# Fitting a minibinder to a DUF6993 domain

The starting design is an 86-residue minibinder that rests two helices and two loops against its target, a DUF6993 domain-containing protein from Microbacteriaceae.

Target: MAFVPGGTAQQNLPIFAQTVASVWSGPDQVHGRAYIDALVADGFSKADMQVTNDETTIGRAVESLQFSVRLGDECLIGQVGPTIASPVTEVAPGLVSGGCLIGQTRPINW

Starting design: QKYKKEIIKEFKEQIKQIEKEEKANGGKVIVASNSAFDKVKDAVEKGEIKNKKVEEVLNEFKGTILTSKKEIKAFKEIMDILEKEQ

A model of the two together, with the target as the first chain:
Amino acid sequence: MAFVPGGTAQQNLPIFAQTVASVWSGPDQVHGRAYIDALVADGFSKADMQVTNDETTIGRAVESLQFSVRLGDECLIGQVGPTIASPVTEVAPGLVSGGCLIGQTRPINW
Amino acid sequence: QKYKKEIIKEFKEQIKQIEKEEKANGGKVIVASNSAFDKVKDAVEKGEIKNKKVEEVLNEFKGTILTSKKEIKAFKEIMDILEKEQ
């Protein structure tokens, strides 16, 4: 699978899902940075991404984390977690308020 | 109890935001992060919530489809449990 420059979320869902599965199969299953970095390596723009925290406010590992890439008015959404059998990857509508995910996200500052 | 009030407030705010976005998107189901549940999860870990039904609701959310409707259902179930414990 390869990144489709200028493509829709549907056109890019295969490479998004493949990349998520690849990170999931490795040592960084629940580290949001690993998913962001792998998607950047595919050609997705970091500026269009969101990701949630790896840990809760008291430092516990989260039970799931979400990440996203906005492509026009649509979003590629991923969800992983330490007790989730396999990643979830989907296309969803983009938010009218911007981005893809309602709720708290972390800064992508690396 | 202070943690219950904070959790209920955050869930109500999240429901309001989700409903606003669903309306703006013609009623399409949108995705929300599960970060609003982190306070509930922390309260369970600290022993401040000792209710198996709350834990069951959180477990049902794991590995499910990323949908706002499932999240709102979980928010409402947890809020109902917490209000009855008062």

Helix 1 lies against target L95, V96 and I102, and the following loop pairs its backbone with that of target I102. Helix 2 faces the target loop from T56 to S64, while a later binder loop approaches target Q79.

Every structure and outcome here comes from computer prediction, with nothing measured at the bench. Each variant is built on the best design so far, called the template, and compared with it. Residues belong to the binder unless marked as the target's.

## Around the helices and loops

Q: S33 pairs with the backbone of target I102, and D38 rests on target T56. What do S33W and D38T do?

A: The modelled interaction stays about the same, so the template stands. W33 adds contact with target Q66, but N34 loses a hydrogen bond and D42 a salt bridge, possibly cancelling the gain.

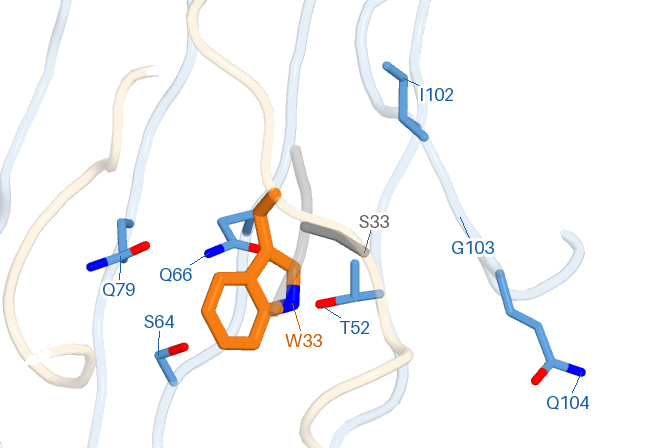
S33W, with the old side chain gray, the new one orange, and target residues including Q66 and I102 blue. Each close-up shows one of several predicted models, with close polar atoms joined by dashes; some don't hold up in repeat predictions, and the text doesn't count them.

Q: Q17 touches target I102, while E21 lies against target L95, V96 and I102 and hydrogen-bonds to V96 and S97. How does Q17W with E21S fare?

A: Predicted strength holds level, and neither edit is kept. W17 covers target I102 and G103, while S21 loses the glutamate's bonds. The binder shifts and N25 bonds to the target V96 backbone, which may compensate.

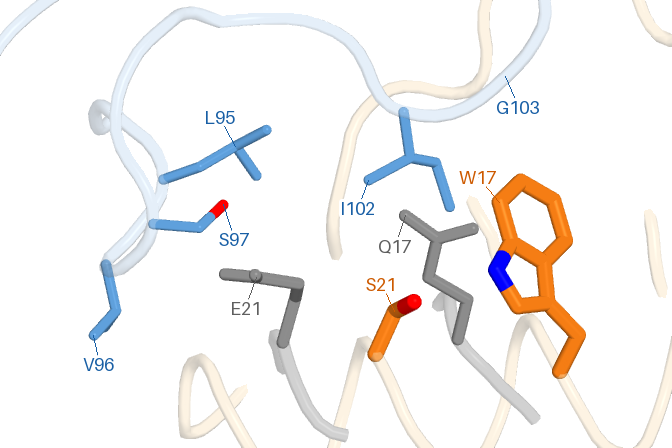
E21S and Q17W beside target V96, S97, I102 and G103.

Q: L66 only grazes target Q79. What follows from L66F?

A: The modelled interaction is essentially unchanged, and leucine stays. The ring spreads over target I77, Q79, V88 and E90, so the contacts alone do not explain the result.

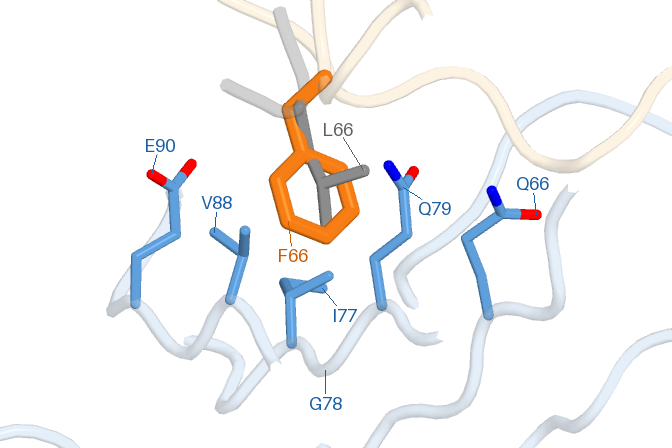
L66F with target I77, Q79, V88 and E90.

Q: What if the same lightly touching leucine undergoes L66K, alongside I8K at a position with no lasting target contact?

A: Again the prediction is level, and the template remains. K66 merely brushes target S64 and Q79, and K8 finds no partner, so the interface probably feels little of either charge.

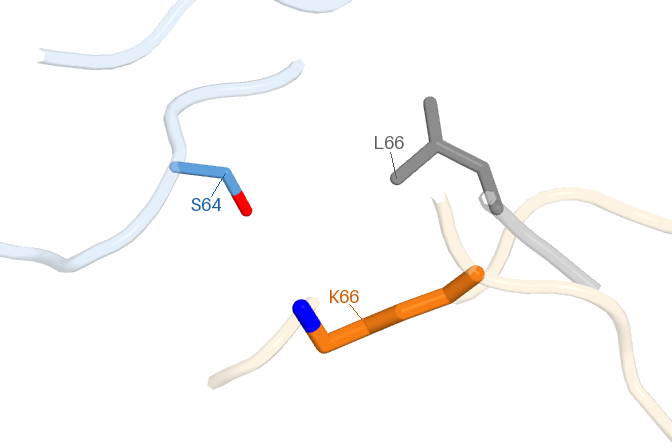
L66K near target S64, with the old binder overlaid on the new pose.

Q: A24 touches target V96, A32 skims target I102, and D42 bonds to target T56, T57 and R60. How do A24S, A32L and D42S compare?

A: The modelled interaction is about as strong as before, and the edits are dropped. S42 keeps the bond to target T57 but loses the other two. L32 settles on target I102, perhaps offsetting that loss.

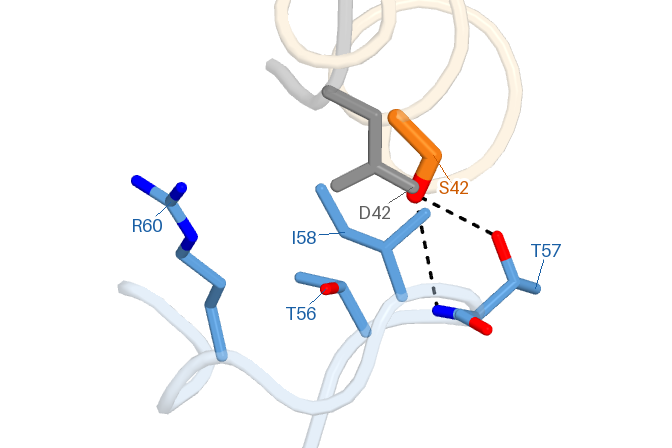
D42S with target T56, T57, I58 and R60.

Q: A32 skims target I102, S35 bonds to the target Q104 backbone, and K62 touches target E63. What comes of A32V, S35Q and K62N?

A: Little changes in predicted strength, leaving the template in place. Q35 moves to target T52 and the N53 backbone, apparently trading one hydrogen bond for a comparable one.

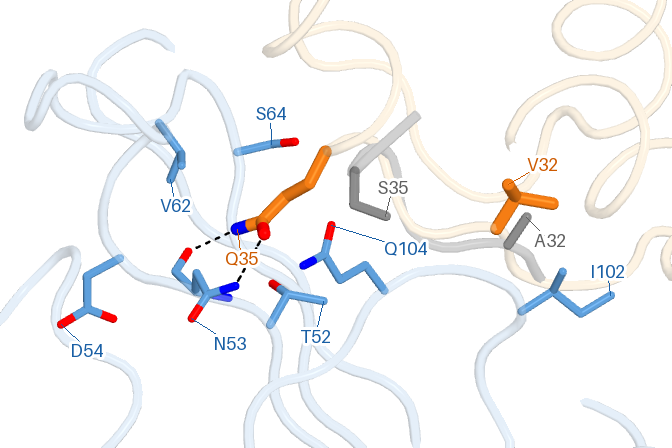
S35Q and A32V among target T52, N53, I102 and Q104.

Q: E21 bonds to target V96 and S97, and A32 sits just within reach of target I102. What happens with E21F and A32F?

A: The modelled interaction gets much weaker, and the variant is discarded. The binder can no longer be placed reliably. Lost hydrogen bonds or crowding by the rings could be responsible, but there are no dependable contacts to inspect.

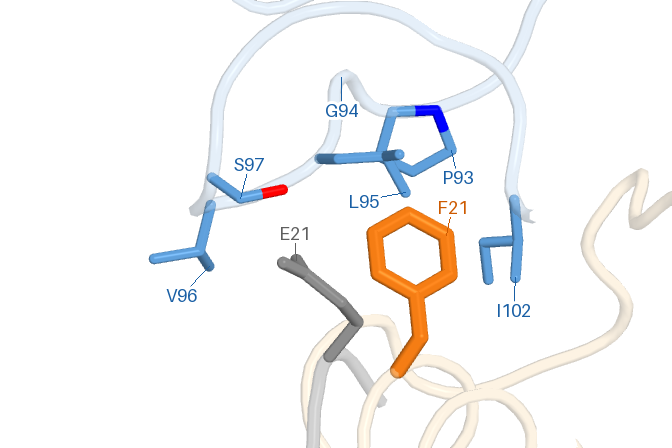
E21F with target L95, V96, S97 and I102.

## Helix 2 and the loop it faces

Q: D38 rests on target T56. What does one more methylene group, through D38E, do?

A: The modelled interaction gets stronger, making this the new template. E38 forms a salt bridge with target R60, lies against V62, and bonds to the backbone of target E63 and S64. Nearby, K39 gains a bond to target Q104. Since the charge is unchanged, longer reach is the likely reason.

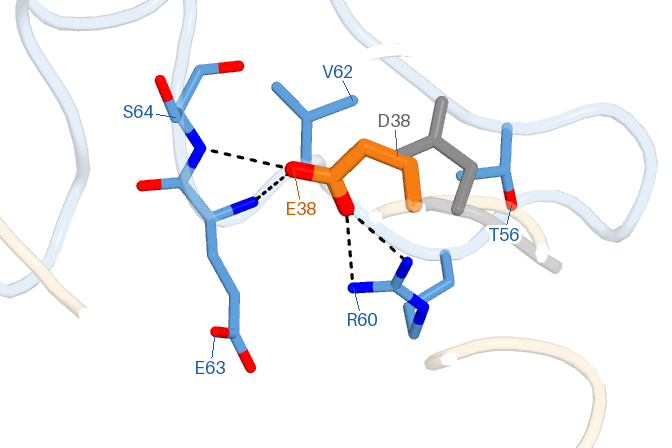
D38E with target R60, V62, E63 and S64.

Q: E38 now engages that loop, and I65 touches target Q79, V88 and E90. How does E38D with I65L fare?

A: The result is a weaker modelled interaction, so the template stays. L65 keeps the same partners, whereas D38 touches target T56 and V62 without the salt bridge or hydrogen bonds. The shorter acid is the likelier cause.

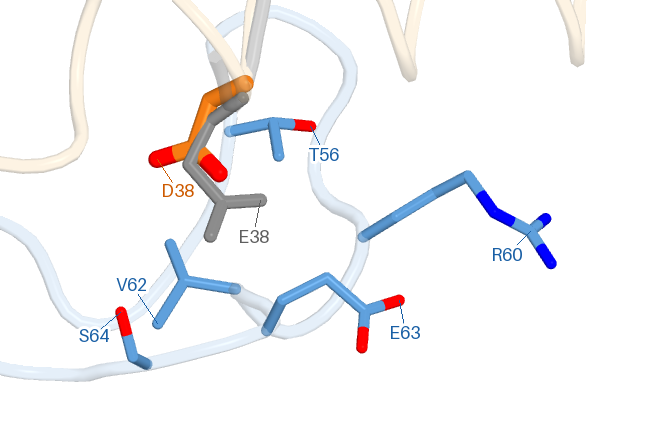
E38D beside target T56, R60, V62 and E63.

Q: Alongside E38's bonds to the loop, D42 bonds to target T56 and pairs with target R60. What if the acids swap lengths, through E38D and D42E?

A: The modelled interaction weakens sharply, and the swap is rejected. E42 bonds to target T56, T57 and I58, but neither acid now pairs with target R60. Bonds gained at position 42 apparently cannot replace those lost.

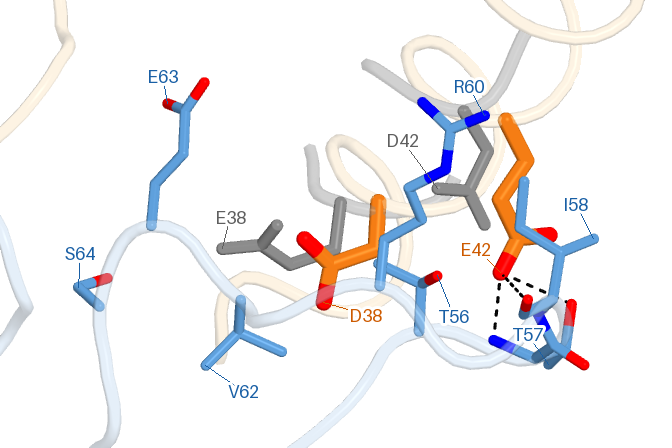
D42E and E38D with target T56, T57, I58 and R60.

## The target's strands and neighboring loops

Q: Q17 lies on target I102, and I65 on target Q79, V88 and E90. What do Q17E and I65L bring?

A: They strengthen the modelled interaction, and both enter the template. L65 additionally reaches target I77, while E17 only brushes target I102 and G103. The added hydrophobic contact may help, though neither edit is tested alone.

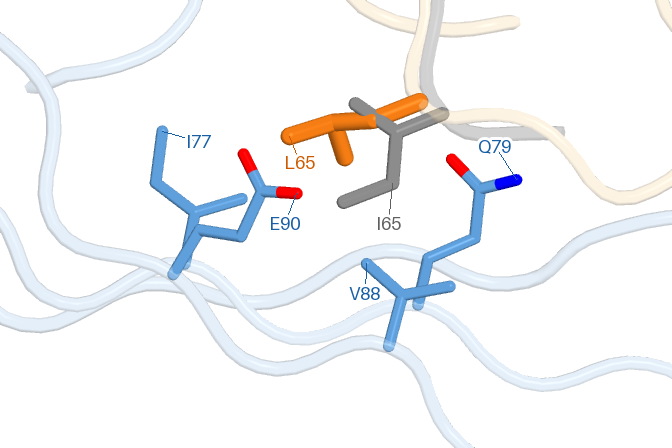
I65L with target I77, Q79, V88 and E90.

Q: S33 pairs with the target I102 backbone, touches target G103 and bonds to the target Q104 backbone. What is the effect of S33K?

A: The modelled interaction becomes far weaker, so serine stays. Lysine touches more of the target, including T52 and T105, and bonds to target G103, but loses both original bonds. A32 and N34 also lose theirs to target Q66, suggesting that the long side chain disturbs the backbone alignment.

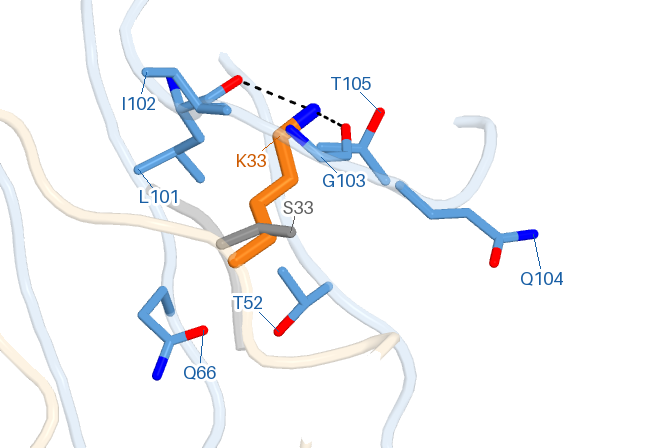
S33K among target T52, Q66, I102, G103 and Q104.

Q: E38 and D42 both form salt bridges with target R60. Where do E38D and D42A lead?

A: To a much weaker modelled interaction, and neither is kept. D38 touches only target T56, A42 scarcely reaches target I58, and the binder shifts. Losing both bridges probably loosens helix 2.

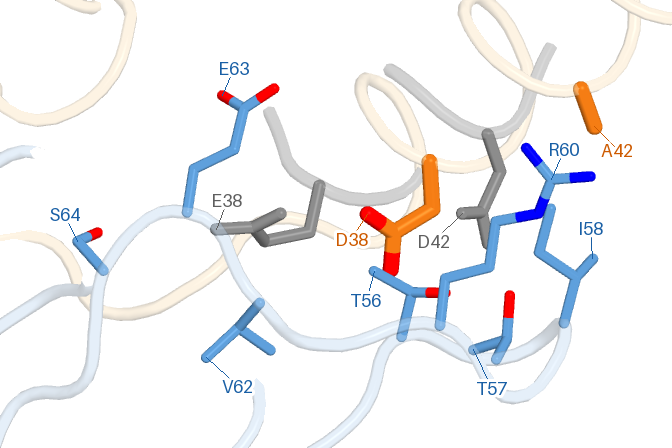
E38D and D42A beside target T56, I58, R60 and E63.

Q: F11 has no lasting target contact, I30 lies on target L95 and I102, and T64's backbone bonds to target Q79. How do F11L, I30L and T64Q fare?

A: The modelled interaction grows stronger, and all three join the template. L30 extends to target P93, while G63 takes over the bond to target Q79. A closer hydrophobic fit is plausible, but the contributions cannot be separated.

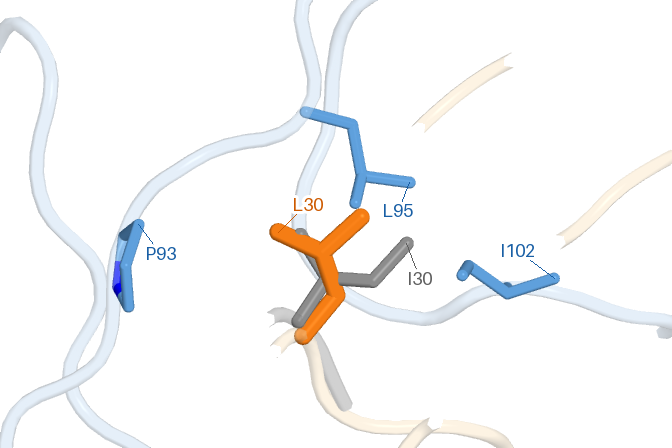
I30L with target P93, L95 and I102.

Q: In this template, V54, L66 and F75 make no consistent contact with the target. What happens with V54I, L66P and F75Q?

A: The modelled interaction is greatly weakened, and the template stands. P66 grazes target Q66 and Q79, and G63 loses its bond. These small changes hardly explain the drop; the edits may disturb the binder's own packing.

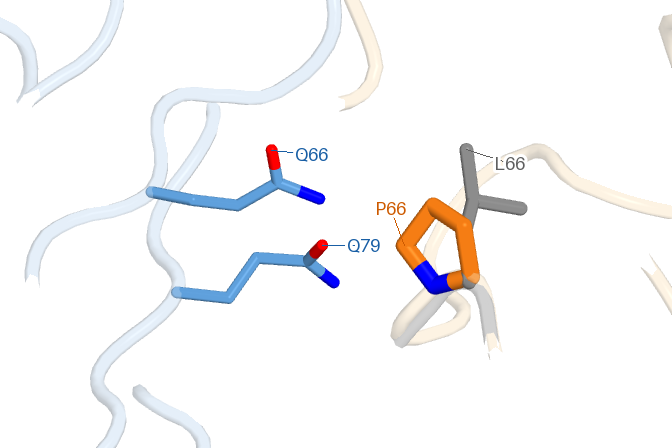
L66P near target Q66 and Q79.

Q: F61, like L66, has no regular target partner. What about F61Y with L66P?

A: This pair makes the modelled interaction stronger and is carried forward. P66 rests on target Q66, Y61 stays off the target, and L65 leaves target I77. Proline may steady the loop, though tyrosine could also contribute. Evidently L66P is not harmful in every setting.

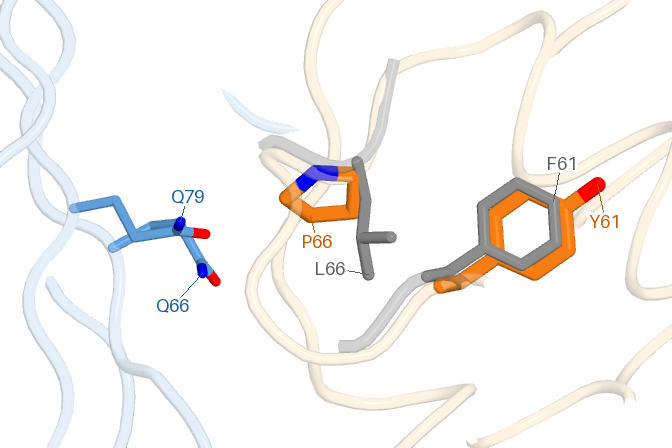
L66P and F61Y with target Q66 and Q79.

## The patch around target I102

Q: E21 bonds to target V96 and S97, and K46 touches target I58. What do E21F and K46R do?

A: The modelled interaction gets far weaker, and both are dropped. F21 lies on target I102, R46 loses contact, and the binder shifts. Both variants containing E21F fare badly while the one with E21S holds level, suggesting that a bulky nonpolar ring suits this site poorly.

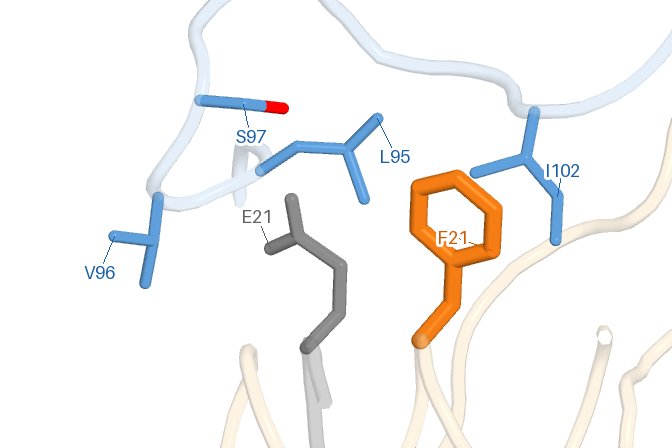
E21F beside target L95, V96, S97 and I102.

Q: V31 sits against target I77 and L101 and pairs with the target I102 backbone, while K39 bonds to target Q104. How do V31L and K39L compare?

A: A much weaker modelled interaction leaves the template unchanged. L31 loses valine's packing and backbone pairing, L39 cannot make lysine's bond, and L30 lifts off target L95 and I102. Beta-branched valine may better support an extended backbone, although either edit could contribute.

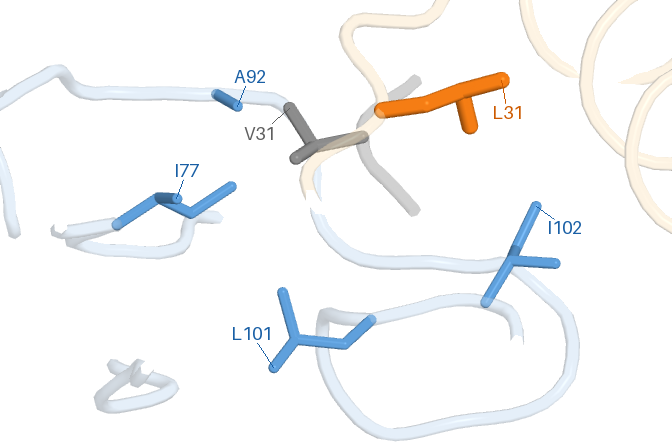
V31L with target I77, A92, L101 and I102.

## The whole interface

The best design carries F11L, Q17E, I30L, D38E, F61Y, T64Q, I65L and L66P. Its interface is confidently predicted, and its modelled interaction is far stronger than the starting design's.

Final design: QKYKKEIIKELKEQIKEIEKEEKANGGKVLVASNSAFEKVKDAVEKGEIKNKKVEEVLNEYKGQLPTSKKEIKAFKEIMDILEKEQ

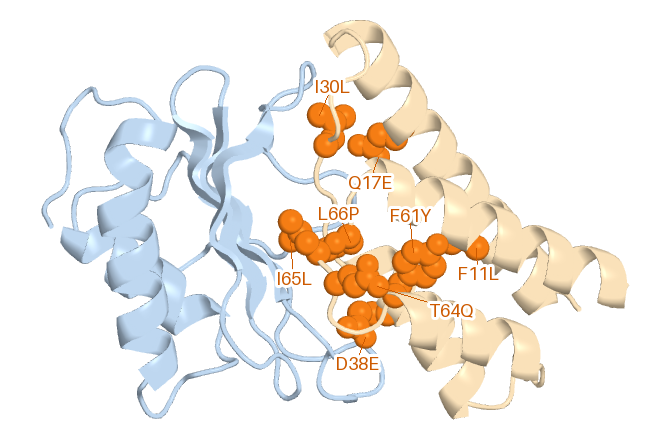
The final complex, with the target pale blue, the binder pale orange, and side chains that differ from the start as orange spheres.

The predictions favor a binder loop that pairs its backbone with target I102, with valine at 31, a small serine at 33 and an aliphatic residue at 30 over target P93 and L95. On helix 2, they most clearly favor glutamate at 38, long enough to reach target R60 and the E63 and S64 backbone, with D42 sharing the arginine. A polar residue at 21 suits the backbone of target V96 and S97. L65 and P66 fit beside the target's strands, though their support comes only from combined edits.

The predictions disfavor lysine at 33 and variants that shorten E38, put phenylalanine at 21, pair V31L with K39L, or combine V54I and F75Q with L66P. Extra contact alone earns little in these models, which tend to prefer side chains that reach their partners while leaving the backbone pairing intact.